The target is an HTH marR-type domain-containing protein from Streptomycetaceae.

Target sequence: MNTPVDRSGQHRILSTTASPAVQTAGPGGIFGRLMSITQAHQEVLISLCAQYGLRSCDVDVLALLRRCAEGEGMSPSRLARGVNLTSGGITARIDRLERAGLVVRCQEPRDRRALRVLLTEEGRAMADRLAAETARVQRAALQYVPNQRLRVLDDLLGDLERGIQASQARMGRRA

Starting minibinder sequence: METVEELFEEAIRLAEASDNPRLRSIVYRNLRIISERYESGERDDDDTARQLRILIVYAERLDN

In silico complex, binder last:
């Protein structure tokens, strides 16, 4: 039963015109690889944060605050936007961090009803330690890529990001 | 309270007046870090005072 015309004839012609190196769509393509890399990195981050009794989502708040100028802090609404959460979701994270002594809510100087969230010195130290450990793990993974190729990779990822943003804009206009 | 030493004393007073051992522990852990960075020269008087005021707000807010 087999055989003289195997599965290759018709399907193969179509396959050769859609070279995998050109398209690379689907689970085995570029986006599949990006998802795998992101997932593996997220698992490392979760493990690092757990060693300090922290959730990775709470550490995102610490990291964002650490990028502020000292003493500036951020309002809860700015934090929510910075980590892409609702106001309810950010409140729970701030509550956990405050109970742990890593952040504090302070009144805004010009609006006593408005609050901003600031790092304590322990919160600052924790953010720095986790950033350093994250950077160490990232450097270890990247050591297998020559610096020249890292620059090319970064450029290509920038191109891809612009393409995704353009697609989102077209979808938003039709929605 | 304006000097670094006065701010250190105020934070200690708040910690010792509190019935909350978790609050006391957090305040003393932060005071140790603040003191170490001040004495090493990593932080100047203004930076140290700012960090102490943040810690005082924390202690007052969570002790009610």
């Amino acid at each position: 039963m087999n055989t003289p015309v195997d599965r290759s004839g018709q399907h193969r012609i179509l396959s050769t015109t859609a070279s995998p190196a050109v398209q690379t769509a689907g689970p085995g393509g570029i986006f599949g690889r990006l998802m795998s890399i992101t997932q593996a990195h997220q698992e490392v981050l979760i493990s690092l944060c757990a060693q300090y009794g922290l959730r990775s989502c709470d550490v995102d708040v610490l990291a964002l605050l650490r990028r502020c100028a000292e003493g500036e802090g951020m309002s809860p609404s700015r934090l929510a936007r910075g980590v892409n959460l609702t106001s309810g979701g950010i409140t729970a994270r701030i509550d956990r961090l405050e109970r742990a002594g890593l952040v504090v809510r302070c009144q805004e100087p010009r609006d006593r009803r408005a609050l901003r969230v600031l790092l304590t010195e322990e919160g600052r130290a924790m953010a720095d330690r986790l950033a350093a450990e994250t950077a160490r793990v990232q450097r270890a993974a990247l050591q297998y890529v020559p610096n020249q190729r890292l620059r090319v990779l970064d450029d290509l990822l920038g191109d891809l990001e612009r393409g995704i943003q353009a697609s989102q804009a077209r979808m938003g206009r039709r929605a | 309270m304006e000097t670094v030493e006065e701010l250190f004393e105020e934070a200690i007073r708040l910690a010792e007046a509190s019935d909350n051992p978790r609050l006391r522990s957090i305040v003393y852990r932060n005071l140790r870090i603040i003191s170490e960075r001040y004495e090493s020269g990593e932080r100047d008087d203004d930076d140290t005072a700012r960090q102490l005021r943040i810690l005082i707000v924390y202690a007052e807010r969570l002790d009610n």

All structures and binding outcomes here are computed predictions, not measurements.

What do R43H, D47E and Q51P do to the starting binder, which serves as the first template? Its loop residue R43 forms salt bridges with target E70 and E121, near the like-charged R124. In helix 3, D47 sits near target E70, also a like charge, and Q51 rests against target E121.

The variant comes out far behind in the prediction, with no reliable placement on the target. Histidine may fail to sustain the salt bridges and proline may disrupt the helix, but their effects cannot be separated. The template stays.

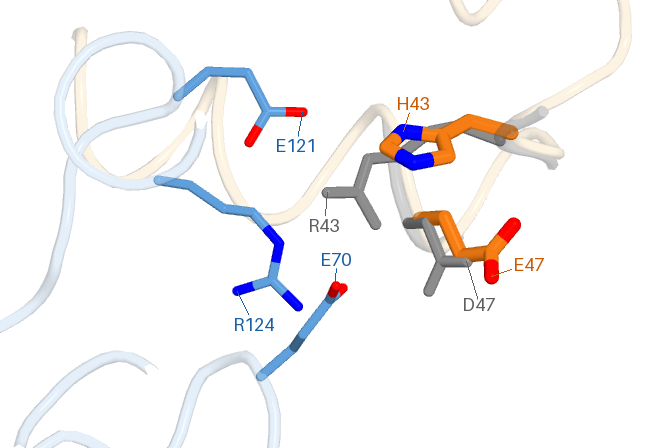
R43H and D47E laid onto the template's pose near target E70, E121 and R124, with old side chains gray, new ones orange and target residues blue. Here and below, any dashes link polar atoms that lie close in one sampled model; some don't hold up in repeat predictions, and the text doesn't count them.

How does the binder respond to D19S, V57H and L62H? D19 lies in a loop with no steady target contact. In helix 3, V57 touches target C106 and L62 touches target E98.

Predicted affinity is higher, and this variant becomes the template. S19 still makes no lasting contact. H57 lies against target V104 and C106 and hydrogen-bonds to the backbone of R105, while H62 adds a hydrogen bond to its contact with target E98. Histidine's ability both to pack and to hydrogen-bond plausibly suits these sites, though no replacement is tested alone.

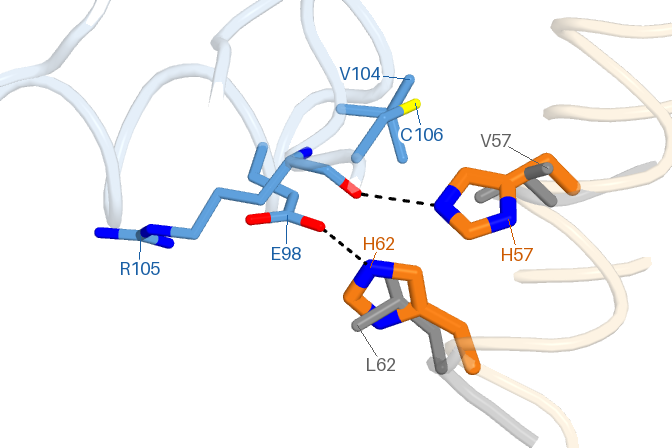
V57H and L62H with target E98, V104, R105 and C106.

What follows from R22S, R37Q and D47N? In helix 2, R22 hydrogen-bonds to the backbone of target R99, despite their shared charge, and R37 forms a salt bridge with target E121. D47 neighbors target E70.

Together they are predicted to impair binding severely, and no dependable complex emerges. Losing the reach of one arginine and the charge of the other may outweigh any relief from repulsion. The template is kept.

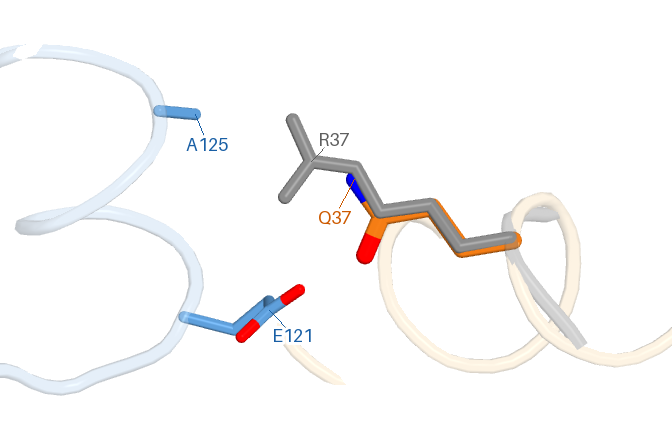
R37Q laid onto the template's pose beside target E121 and A125.

How does Q51M fare alone? The helix 3 glutamine it replaces lies against target E121.

This variant scores far below the template in the prediction and is dropped. The binder has no well-defined position, so there are no new contacts to inspect. A long nonpolar side chain may be a poor neighbor for the target's carboxylate.

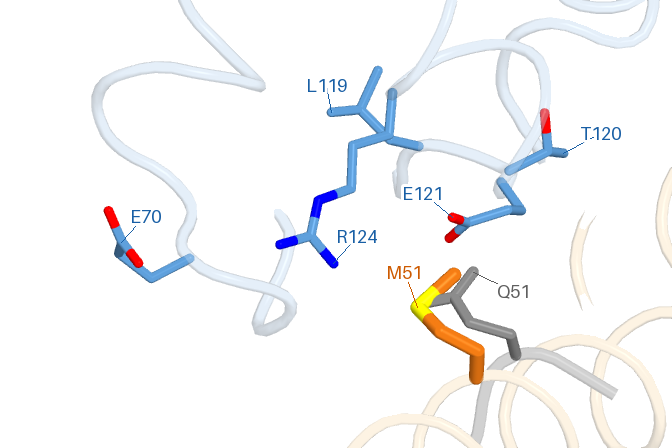
Q51M with target E70, L119, T120, E121 and R124.

What happens when helix 2 takes N30G, I34L and R37Q? N30 hydrogen-bonds to the backbone of target E121 and E122 and touches E122. I34 leans on target E121, with which R37 pairs its charge.

The combination is predicted to be very damaging, leaving the docking uncertain and the template unchanged. Glycine has no side chain for those hydrogen bonds and tends to loosen helices, while glutamine cannot form a salt bridge. Either could contribute.

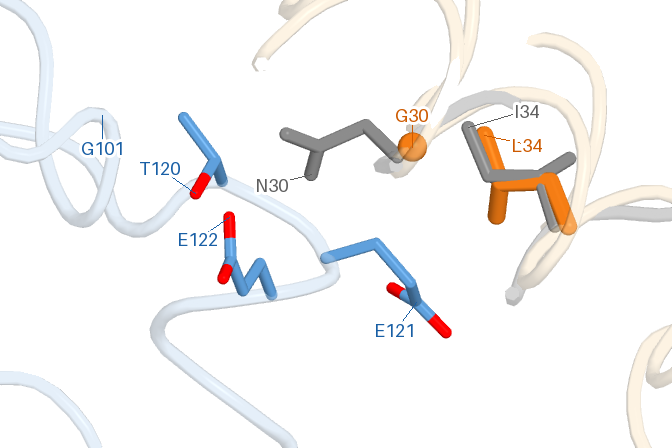
N30G and I34L laid onto the template's pose near target G101, T120, E121 and E122.

What about Q51A, which shortens the binder side chain resting on target E121?

It is predicted to be strongly advantageous and becomes the new template, carrying S19, H57 and H62 along. A51 only grazes target E121, so added contact at this position does not explain the gain. A small, helix-favoring residue may let the binder settle without crowding. That reading also fits the bulkier methionine and the helix-breaking proline tried here.

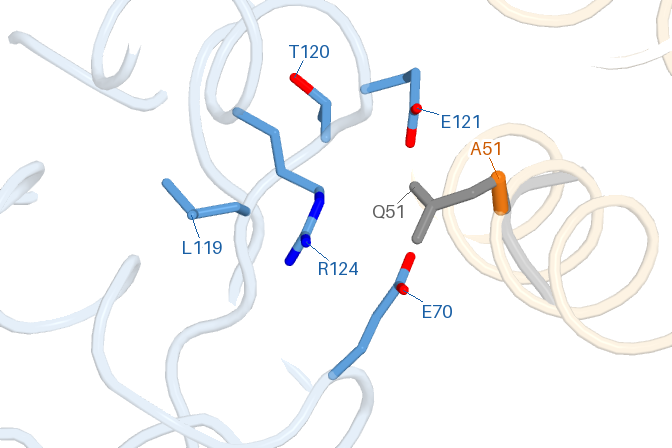
Q51A with target E70, L119, T120, E121 and R124.

Where do I26L, N30Q and R43H lead? In helix 2, I26 covers target G101 and N30 hydrogen-bonds to the backbone of target E121 and E122. R43 bridges target E70 and E121.

Predicted affinity is much lower, with no trustworthy binding arrangement, so the template holds. Glutamine keeps the amide but extends it, perhaps too far for the backbone bonds. The altered shape at 26 and the loss of arginine at 43 could matter as well.

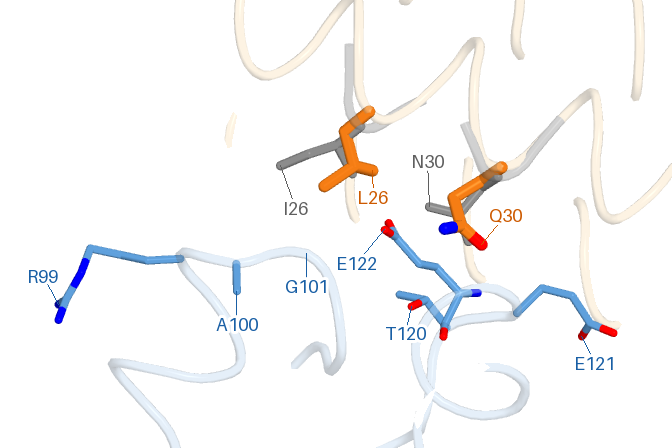
N30Q and I26L laid onto the template's pose near target R99, A100, G101, T120, E121 and E122.

What is the effect of H57Y, Y58H and H62R in helix 3? H57 meets target V104, C106 and the R105 backbone. Y58 hydrogen-bonds to the backbone of target E98 and lies across E98, G101 and V104. H62 touches and hydrogen-bonds to target E98.

In the prediction this variant falls far behind, and it is set aside without a credible pose. Arginine could in principle pair with target E98, but exchanging the ring sizes at 57 and 58 may spoil the fit.

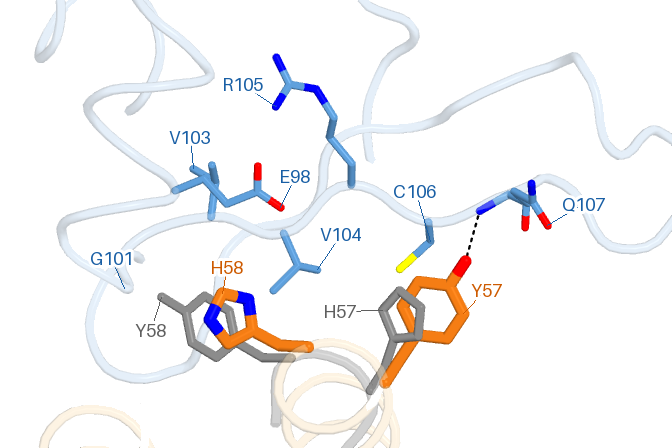
Y58H and H57Y with target E98, G101, V103, V104, R105, C106 and Q107.

How does the same helix take H57A, Y58M and R61M? H57 and Y58 hydrogen-bond to the target backbone at R105 and E98, respectively. R61 forms a salt bridge with target E98 and rests against the like-charged R105.

Predicted binding is greatly impaired, the binder's placement is unresolved, and the template remains. None of the new side chains can donate a hydrogen bond or carry a charge, which probably leaves this patch short of polar anchors.

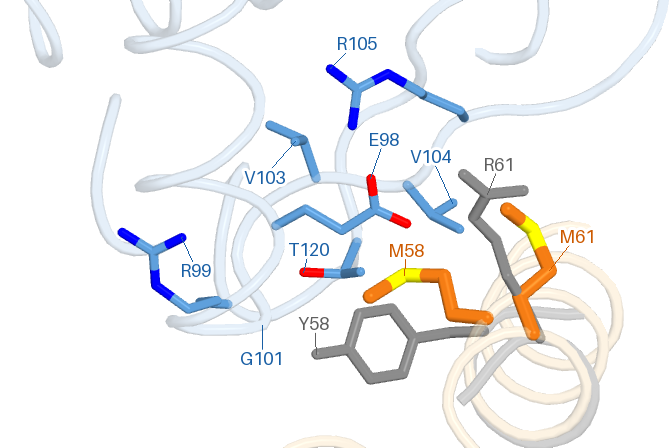
Y58M and R61M laid onto the template's pose near target E98, R99, G101, V103, V104, R105 and T120.

What comes of R22K, I54V and R61T? R22 reaches the backbone of target R99, I54 in helix 3 nestles against target L118 and T120, and R61 pairs with target E98.

The set is predicted to be highly damaging and is not kept. With no firm model of the complex, the cause is open. Lysine keeps the charge but changes the hydrogen-bonding geometry, valine offers less surface, and threonine gives up the salt bridge.

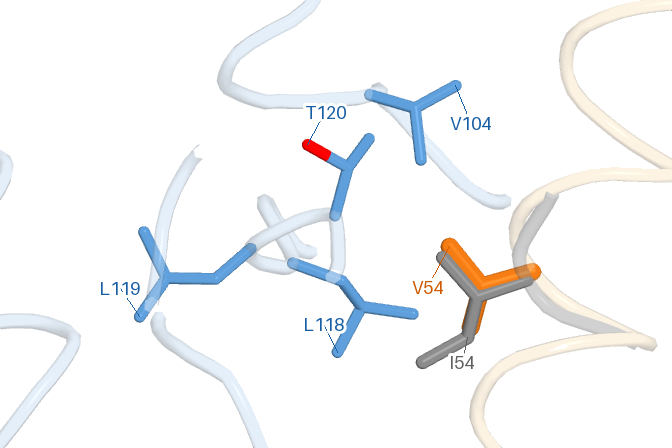
I54V laid onto the template's pose beside target V104, L118, L119 and T120.

What does N30H do by itself? The binder's asparagine touches target E122 and hydrogen-bonds to the backbone there and at E121.

Predicted affinity is far lower, no convincing pose is found, and N30 stays. Histidine can form hydrogen bonds, but its ring may not fit against this loop-to-helix turn of the target. Together with the glycine and glutamine variants, this suggests that asparagine's particular length and shape matter.

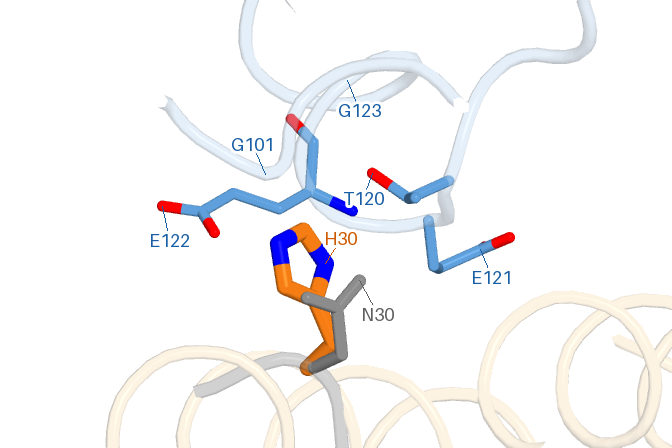
N30H laid onto the template's pose near target G101, T120, E121, E122 and G123.

How do I26V, I33Y and R43K compare with the template? I26 sits on target G101, I33 in helix 2 lies against target E121 and E122, and R43 forms salt bridges with target E70 and E121.

The variant scores far below it in the prediction and is discarded. V26 still touches target G101. Y33 contacts target E122 and A125 and hydrogen-bonds to R129, but leaves E121, and K43 keeps only the bridge to target E70. Elsewhere, A51 now presses on target E121, R22 loses its bond to the target R99 backbone, and R50 no longer lies against target E70. The binder may have shifted, giving up more than the new hydrogen bond supplies.

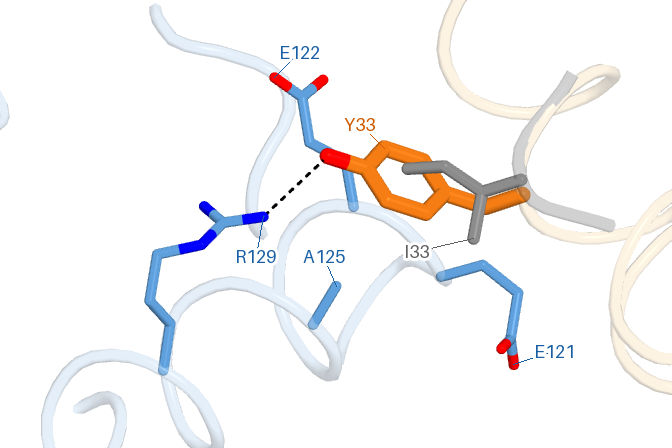
I33Y with target E121, E122, A125 and R129.

What changes with Y58W alone? The binder's tyrosine spans target E98, G101 and V104 and hydrogen-bonds to the E98 backbone.

Tryptophan comes out behind in the prediction, so Y58 is retained. W58 preserves the backbone bond and the contacts with target G101 and V104, but stops packing against E98. R61 also loses its packing with target R105, and H62 its hydrogen bond to target E98. The larger ring seems to disturb its neighbors, while the histidine and methionine tried earlier may fill the site too poorly.

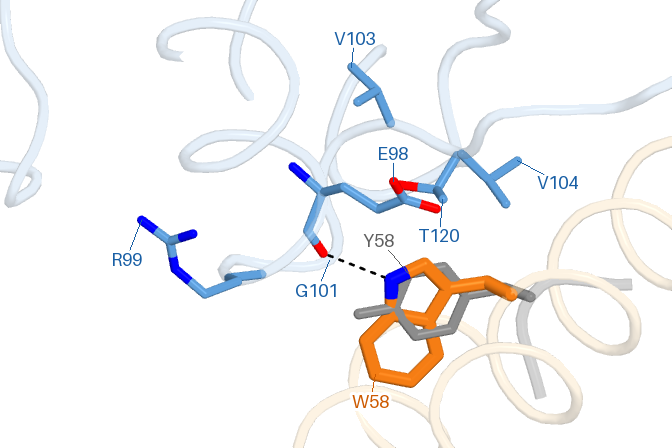
Y58W with target E98, R99, G101, V103, V104 and T120.

What results from R22T, D47N and R50Q? R22 bonds to the target R99 backbone. In helix 3, D47 is near the like-charged target E70, which R50 both touches and holds in a salt bridge.

They are predicted to impair binding heavily, with no clear docking position, and the template stands. Removing both arginines may cost more than neutralizing D47 could recover.

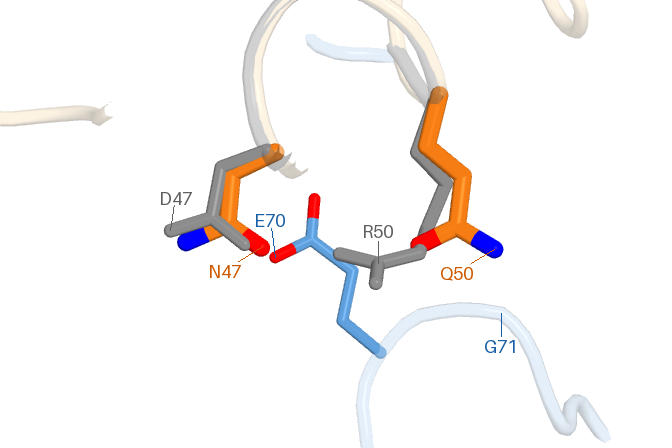
R50Q and D47N laid onto the template's pose beside target E70 and G71.

And if helix 3 receives I54M, Y58M and R61E? I54 contacts target L118 and T120, Y58 covers target E98, G101 and V104, and R61 is the charge partner of target E98.

Predicted affinity drops far below the template's, and the variant, whose pose is uncertain, goes no further. Glutamate might suit target R105 but would likely repel E98, and flexible methionines may not reproduce the original packing.

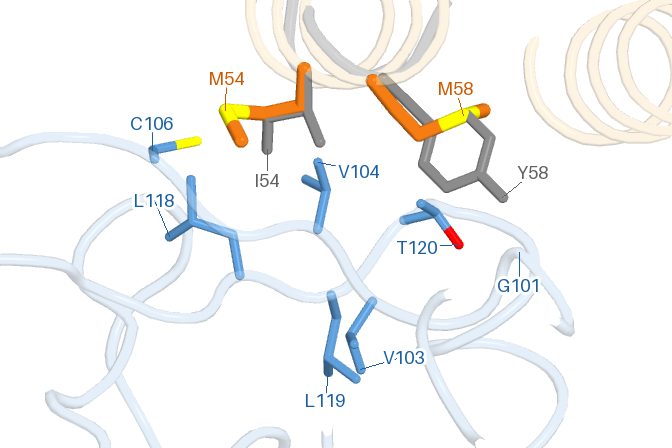
Y58M and I54M laid onto the template's pose near target G101, V103, V104, C106, L118, L119 and T120.

What do I26V, R29S and H57F bring? I26 touches target G101, and R29, also in helix 2, lies along target E122 and forms a salt bridge with it. H57 meets target V104 and C106 and bonds to the R105 backbone.

This variant lands far behind in the prediction, without a reliable pose, and is left out. Serine cannot supply the salt bridge, nor phenylalanine the hydrogen bond, although each replacement's share is unknown.

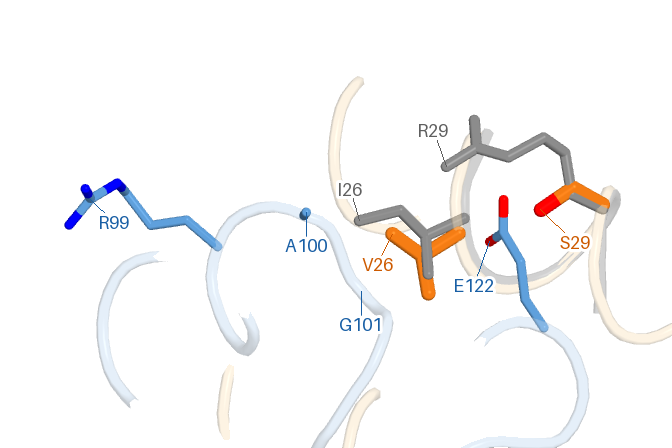
I26V and R29S laid onto the template's pose near target R99, A100, G101 and E122.

How does R50Q behave on its own? The binder's arginine rests against target E70 and pairs with its charge.

The replacement is predicted to be severely damaging, and the complex can no longer be modeled with assurance, so R50 stays. Neutral glutamine cannot form the salt bridge and may leave repulsion between binder D47 and target E70 unbalanced. This replacement could by itself account for the earlier three-residue variant that included it.

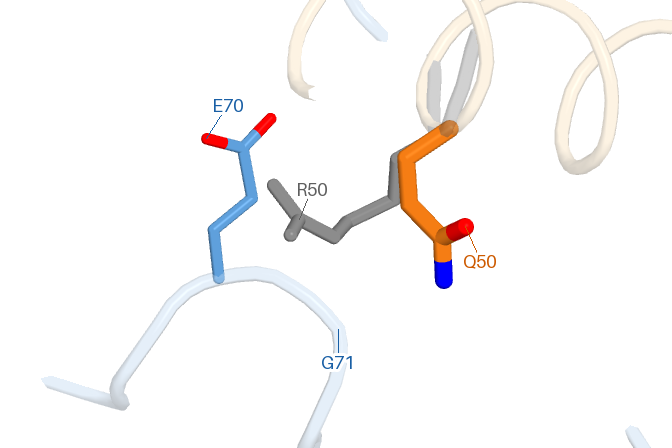
R50Q laid onto the template's pose beside target E70 and G71.

The best design overall carries D19S, Q51A, V57H and L62H. Its predicted binding is far better than that of the starting design, and its interface is modeled with confidence.

Final sequence: METVEELFEEAIRLAEASSNPRLRSIVYRNLRIISERYESGERDDDDTARALRILIHYAERHDN

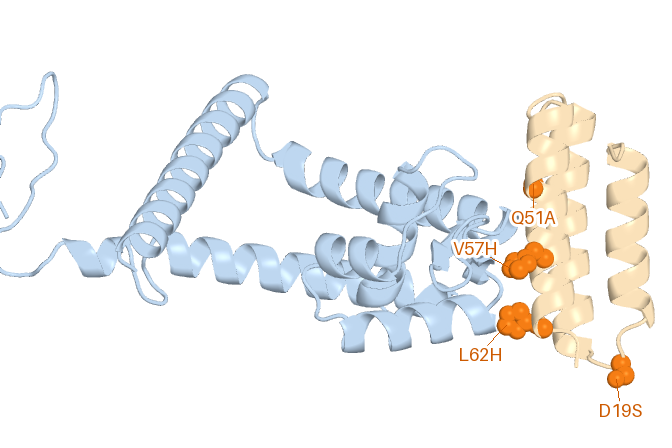
The whole final complex, with the target pale blue, the binder pale orange and side chains that differ from the start as orange spheres.

For this target, the predictions favor positive charges facing its glutamates: binder R43 and R50 at E70, R37 and R43 at E121, R29 at E122, and R61 at E98. They also favor side chains shaped to hydrogen-bond with the target backbone: N30 at E121 and E122, Y58 at E98, H57 at R105, and R22 at R99. H62 adds a hydrogen bond to target E98, and isoleucines at binder positions 26, 33, 34 and 54 supply packing.

Single replacements give the clearest guidance, favoring asparagine at 30, arginine at 50, a small alanine at 51 and tyrosine at 58. The other preferences rest on modeled contacts and grouped replacements. The predictions argue against long side chains at 51, bulkier rings at 30 or 58, and trading established salt bridges for neutral residues.